The target is a HEPN domain-containing protein: MRKLNSFEDCISKGLLRKIPPSKEKAENSIKFAMEWLDEAGKSLTAGAFNSSVLCSYLSMFHSARAILFYDGFREKSHYCVARYLEENYVKKGLLEAKWVDLLDHYRDLRHTSQYSVESFATKEEAENALETAKKFLERMKKLLDEKERK

The starting design is a 72-residue minibinder: GPSEKYDRPLLASHARLIEKNYGDEVEPEGERARMTPRALAMLTEWVRDFLGDDPDDVADYVEAVREEAGRL

Backbone model:
Amino acid sequence: MRKLNSFEDCISKGLLRKIPPSKEKAENSIKFAMEWLDEAGKSLTAGAFNSSVLCSYLSMFHSARAILFYDGFREKSHYCVARYLEENYVKKGLLEAKWVDLLDHYRDLRHTSQYSVESFATKEEAENALETAKKFLERMKKLLDEKERK
Amino acid sequence: GPSEKYDRPLLASHARLIEKNYGDEVEPEGERARMTPRALAMLTEWVRDFLGDDPDDVADYVEAVREEAGRL
């Protein structure tokens, strides 16, 4: 019996579910990701570096979720968003693996930071997260554009 | 207060975004912002997307956002 991969495991556990495909939900998710990106920039300027990293992650999450909405999927777990992209885009040569690695990295930081009073981002970490979120958003927009041309 | 266990600038970001997207459904300041059931449901969904699915943790964070919105 073949072992379920992490994407198949997400499906079997109901942590990733099919929904009607929606270009509108995808576009709204990109818009929301842009709003979180703007918040990340404001937080960085204000010296709120930990918040800036968390806002940057939320931008990346909603950017990635746009792909799921376009394809007709909804996650119950942030982990499963990354597994969806890995299985259906990276493994098919449609998306570079580094973007899933970055999503996983900042998801792990978000989990640790949201409940730790001693977890503080540096200015450099906040700047790096913001730049990554900008590039991540542009990459997901490009992926959606490619899908719409087909 | 309740907001002391959370990153306060992030609470402010949630408050700004709920007002930006549902401004006519978020009432003026006081001790905390009043929100229509629709605005509250949307904020709850955003918080669940951020924190995960523990309903007590989600409700607690939502309340902290409402308090922060009342300060803005």
């Amino acid at each position: 019996m073949r072992k379920l991969n992490s994407f198949e495991d997400c499906i079997s556990k109901g942590l990733l579910r099919k929904i009607p495909p929606s270009k509108e939900k995808a576009e709204n998710s990109i818009k929301f990701a842009m709003e979180w990106l703007d918040e990340a920039g404001k937080s960085l300027t204000a010296g709120a570096f930990n918040s800036s990293v968390l806002c940057s992650y939320l931008s990346m999450f909603h950017s990635a979720r746009a792909i799921l909405f376009y394809d007709g999927f909804r996650e119950k777990s942030h982990y499963c968003v990354a597994r969806y992209l890995e299985e259906n885009y990276v493994k098919k040569g449609l998306l570079e693996a580094k973007w899933v690695d970055l999503l996983d990295h900042y998801r792990d930081l978000r989990h640790t930071s949201q409940y730790s009073v001693e977890s503080f981002a540096t200015k450099e970490e906040a700047e790096n997260a913001l730049e990554t979120a900008k590039k991540f958003l542009e990459r997901m927009k490009k992926l959606l554009d490619e899908k719409e041309r087909k | 207060g309740p907001s002391e266990k959370y990153d306060r600038p992030l609470l402010a970001s949630h408050a700004r975004l709920i007002e930006k997207n549902y401004g006519d459904e978020v009432e003026p300041e006081g001790e905390r912002a009043r929100m229509t059931p629709r605005a509250l449901a949307m904020l709850t969904e955003w918080v669940r997307d951020f924190l995960g699915d523990d309903p007590d943790d989600v409700a607690d964070y939502v309340e902290a956002v409402r308090e922060e919105a009342g300060r803005l």

Every structure and binding outcome described here is computed rather than measured.

Trial 1. In the binder's second helix, D49 forms salt bridges with target R65 and R74, makes a backbone hydrogen bond with H78, and lies near the like-charged E75. Does D49->Q reduce the binder's affinity?

Prediction: No, it leaves it about as is. Glutamine loses the salt bridges but keeps the H78 bond and rests against target F61. Relief from E75 repulsion may offset the loss. The template, meaning the best design so far, remains the starting sequence.

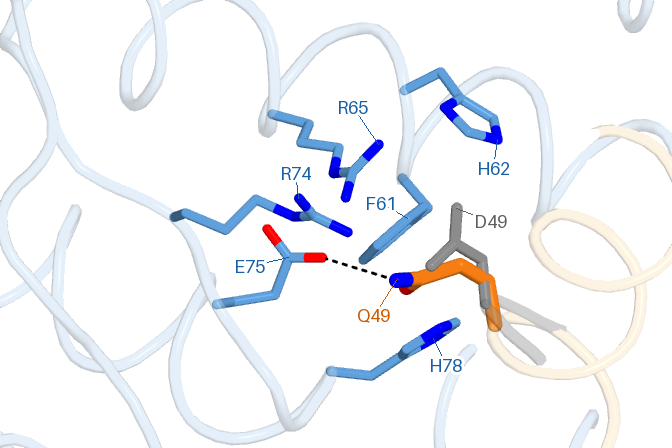
D49->Q, with the old side chain gray, the new one orange, and target residues including R65, R74 and E75 blue. The close-ups each come from a single predicted structure, whose polar contacts are dashed; the discussion ignores those that don't recur across predictions.

Trial 2. L17, in the binder's first helix, lies against target W36 and E39. Does L17->R improve, impair or maintain binding?

Prediction: It likely impairs it severely, and the template stays. The binder cannot be placed reliably, so its new contacts are unknown. A long, charged side chain probably suits the surface of W36 much less than leucine does.

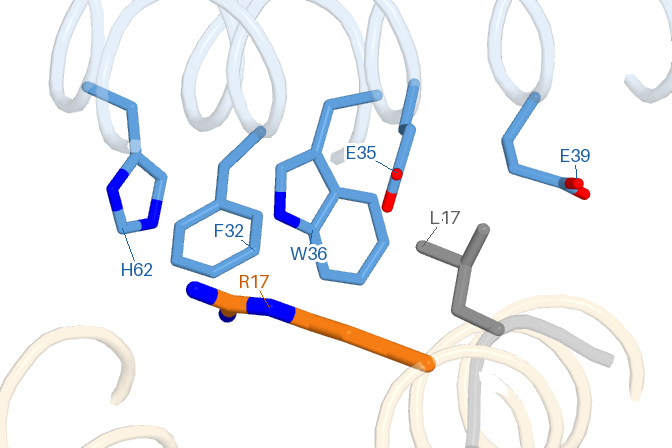
L17->R beside target E35, W36 and E39.

Trial 3. P9, early in the binder's first helix, touches target A48 and S51. Would you expect P9->L to destabilise the complex?

Prediction: Yes, the complex is likely destabilised, so proline stays. No trustworthy arrangement of the two chains emerges, and we can only guess that branched leucine fits this spot poorly.

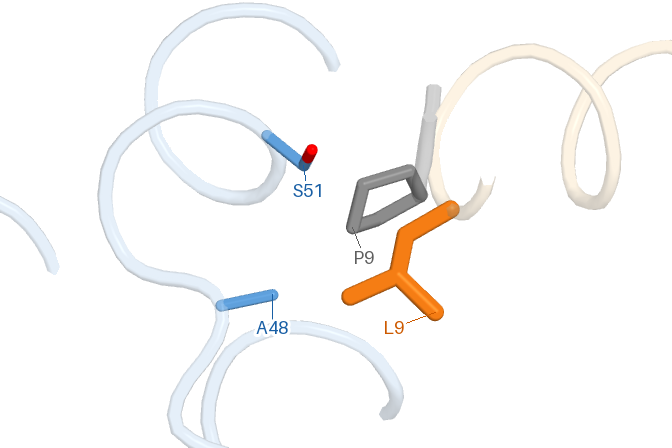
P9->L beside target A48 and S51.

Trial 4. N21, in the binder's first helix, hydrogen-bonds to target E35. Suppose we introduce N21->E: what happens to binding?

Prediction: Probably little change at all. The hydrogen bond gives way to two neighbouring negative charges, which solvent may screen. The template is unchanged.

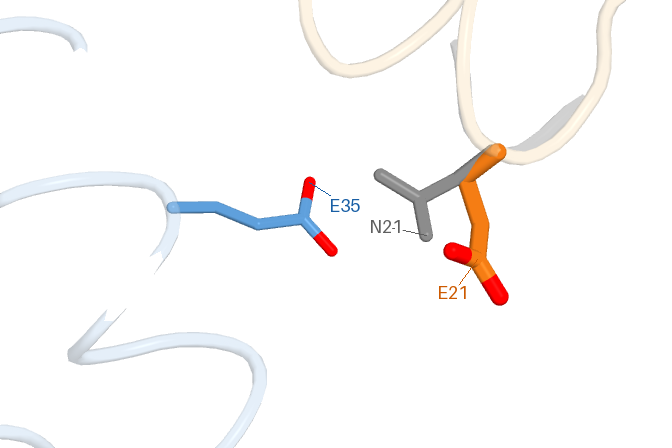
N21->E beside target E35.

Trial 5. D57, in the binder's third helix, only grazes target Y115. Does D57->L reduce affinity?

Prediction: No, it raises it, and L57 enters the template. Leucine makes no consistent target contact in this model, so contacts do not explain the gain. Its greater preference for helices may help.

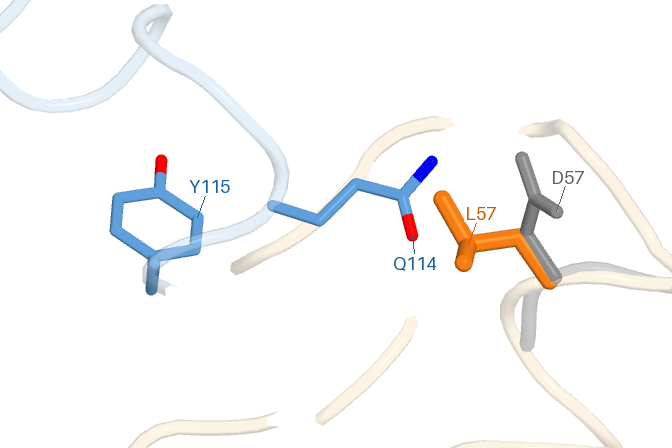
D57->L with target Q114 and Y115.

Trial 6. W46, in the binder's second helix, leans on target F32. Does W46->Q improve, impair or maintain binding?

Prediction: It likely maintains it, and the template keeps tryptophan. Glutamine meets target W36 instead, while contacts elsewhere drop away, including binder D49's salt bridge to target R74. The large ring appears dispensable.

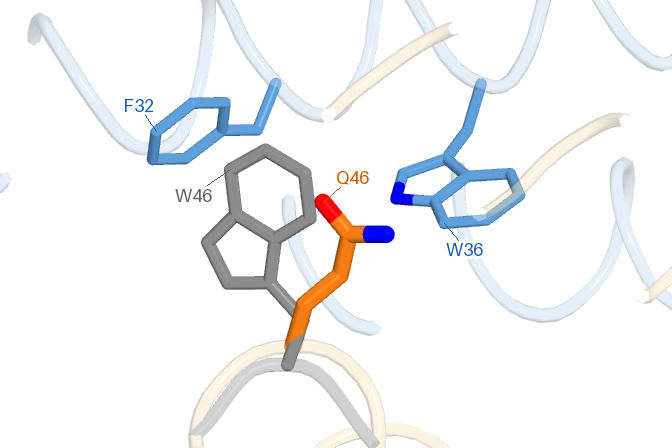
W46->Q with target F32 and W36.

Trial 7. F50, in the binder's second helix, sits against target L58 and R110, with a backbone hydrogen bond to the latter. Would you expect F50->Y to destabilise the complex?

Prediction: No, stability likely stays the same. Tyrosine keeps those contacts and adds packing and a backbone hydrogen bond with target Q114, while binder S13 loses touch with target W36. The shared aromatic ring probably does the main work, and F50 stays.

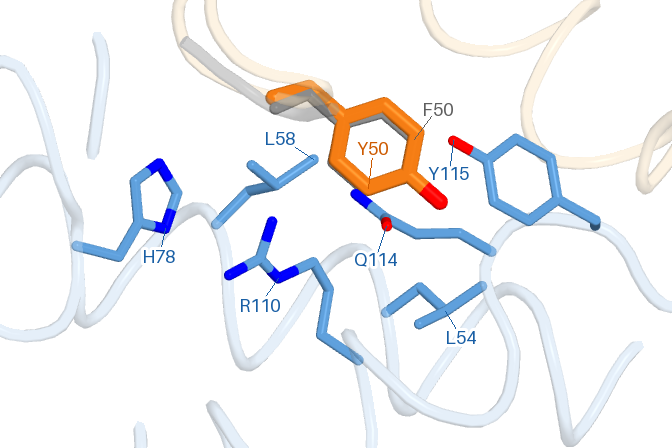
F50->Y among target L58, R110 and Q114.

Trial 8. H14, in the binder's first helix, rests on target W36. Suppose we introduce H14->F: what happens to binding?

Prediction: It likely improves, and F14 joins L57 in the template. Phenylalanine meets the same tryptophan, although binder P9 slips from target S51. A nonpolar ring plausibly partners W36 better than histidine, whose polar nitrogens are costly to shield from water.

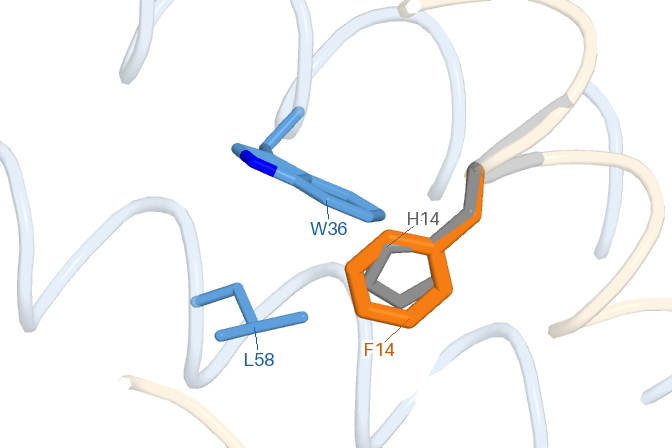
H14->F with target W36 and L58.

Trial 9. K5 sits in a binder loop with no lasting target contact. Does K5->Y reduce affinity?

Prediction: No, it leaves it roughly as is. Tyrosine merely brushes target Y115 and V117, probably burying too little surface to matter. The template keeps lysine.

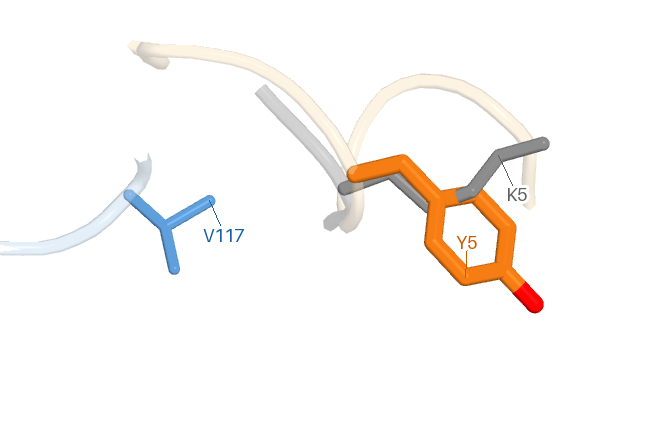
K5->Y near target V117.

Trial 10. In the current template, binder P9 touches target A48. Does P9->N improve, impair or maintain binding?

Prediction: It likely maintains it, and the replacement is not kept. Asparagine preserves the A48 contact. Proline's ring therefore seems unnecessary, and leucine's trouble may lie in its own shape or greasiness.

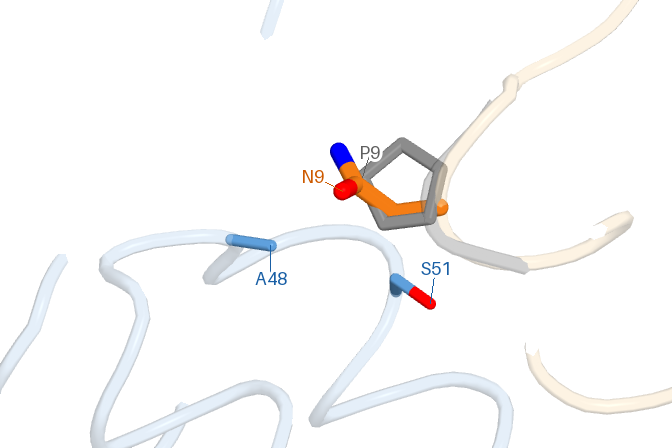
P9->N beside target A48 and S51.

Trial 11. G23, in the loop after the binder's first helix, has no regular partner on the target. Would you expect G23->P to destabilise the complex?

Prediction: No, the complex is likely stabilised, and P23 joins F14 and L57 in the template. Proline finds no partner either, and binder K20 loses its packing against target E35, so contacts offer no explanation. Exchanging flexible glycine for rigid proline may steady the loop.

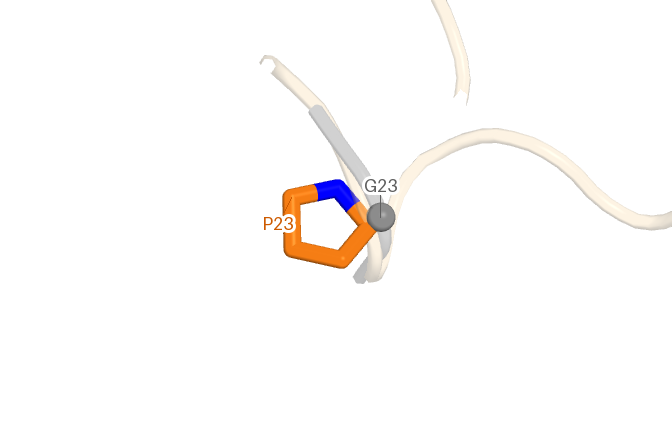
G23->P, with no target residue close enough to draw.

Trial 12. Y6, in the loop before the binder's first helix, lightly touches target V117. Suppose we introduce Y6->E: what happens to binding?

Prediction: It probably weakens, so tyrosine stays. E6 makes a backbone hydrogen bond with target S51, and binder L10 gains contact with target W36. Binder L57, which by now rests on target Y115 in the template, loses that contact. These changes suggest a shift to a less favourable seating.

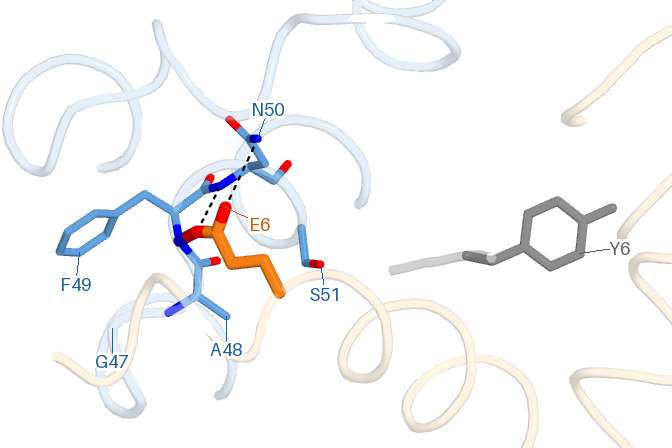
Y6->E near target A48, N50 and S51, with the old binder laid onto the new pose.

Trial 13. Binder W46 still leans on target F32. Does W46->Q reduce affinity now that the template carries F14 and P23?

Prediction: No, it again leaves it about as is, and W46 stays. This time glutamine hydrogen-bonds to target W36 and H62, while binder M42 takes up contact with target F32. These and other adjustments may compensate for the missing ring.

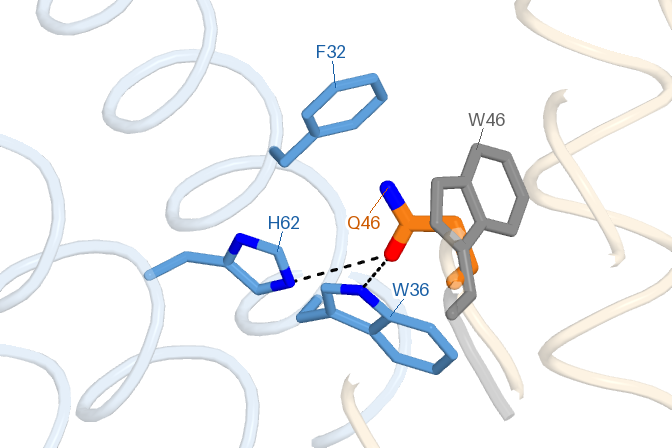
W46->Q with target F32, W36 and H62.

Trial 14. S13, in the binder's first helix, touches and hydrogen-bonds to target E39. Does S13->A improve, impair or maintain binding?

Prediction: It likely maintains it. Alanine keeps the packing without the hydrogen bond, suggesting that the hydroxyl adds little. The template retains serine.

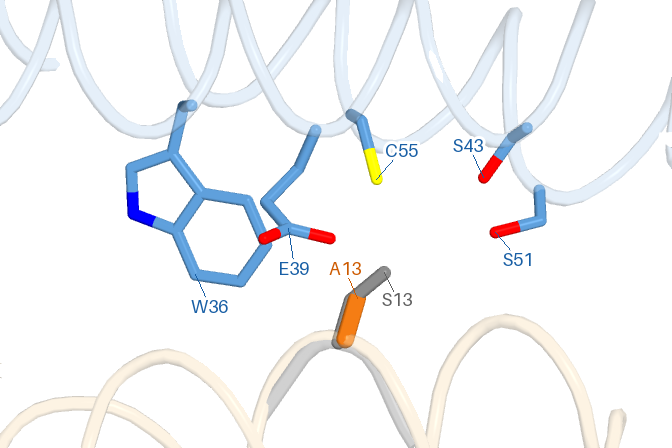
S13->A with target W36, E39 and S43.

Trial 15. Consider binder W46 and its contact with target F32 again. Would you expect W46->F to destabilise the complex?

Prediction: No, stability likely stays the same, as does the template. Phenylalanine touches target F32 and H62. The binder's first helix gains packing against target E35 and E39, while its L57 parts from target Y115, perhaps an even trade.

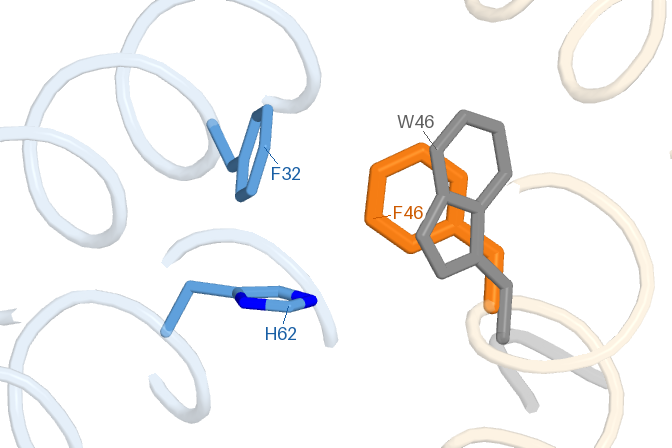
W46->F with target F32 and H62.

Trial 16. L10, in the binder's first helix, nestles against target L54 and makes a backbone hydrogen bond with S51. Suppose we introduce L10->A: what happens to binding?

Prediction: It probably weakens greatly, so leucine stays. The backbone bond survives, but alanine no longer reaches L54. The lost hydrophobic packing is the likely cause.

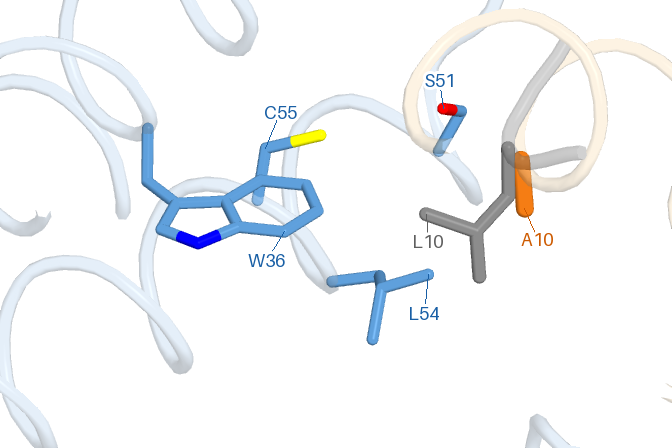
L10->A among target W36, S51, L54 and C55.

The best design carries H14->F + G23->P + D57->L. Its interface is modelled with confidence, and it is predicted to bind far better than the start.

Its sequence is: GPSEKYDRPLLASFARLIEKNYPDEVEPEGERARMTPRALAMLTEWVRDFLGDDPDLVADYVEAVREEAGRL

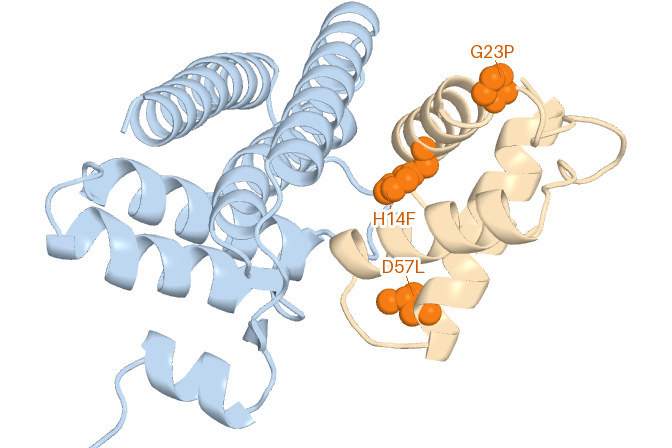
The final complex, with the target pale blue, the binder pale orange, and the side chains changed from the start as orange spheres.

What, then, does this target want? The predictions favour nonpolar side chains along the binder's first helix: leucine at 10 against target L54, and phenylalanine at 14 and leucine at 17 against target W36. On the second helix, either phenylalanine or tyrosine at 50 covers target L58 and R110. They also favour proline at binder position 23 and leucine at 57, possibly through effects on the binder's own shape, although L57 does reach target Y115 in the final model.

The polar contacts tested appear more negotiable. Binder S13, N21 and D49 can each give up a hydrogen bond or salt bridges at little predicted cost, and position 46 accepts tryptophan, phenylalanine or glutamine. The replacements to avoid, by these predictions, are above all L10->A and L17->R, which shrink or charge the binder's nonpolar face, followed by P9->L and Y6->E.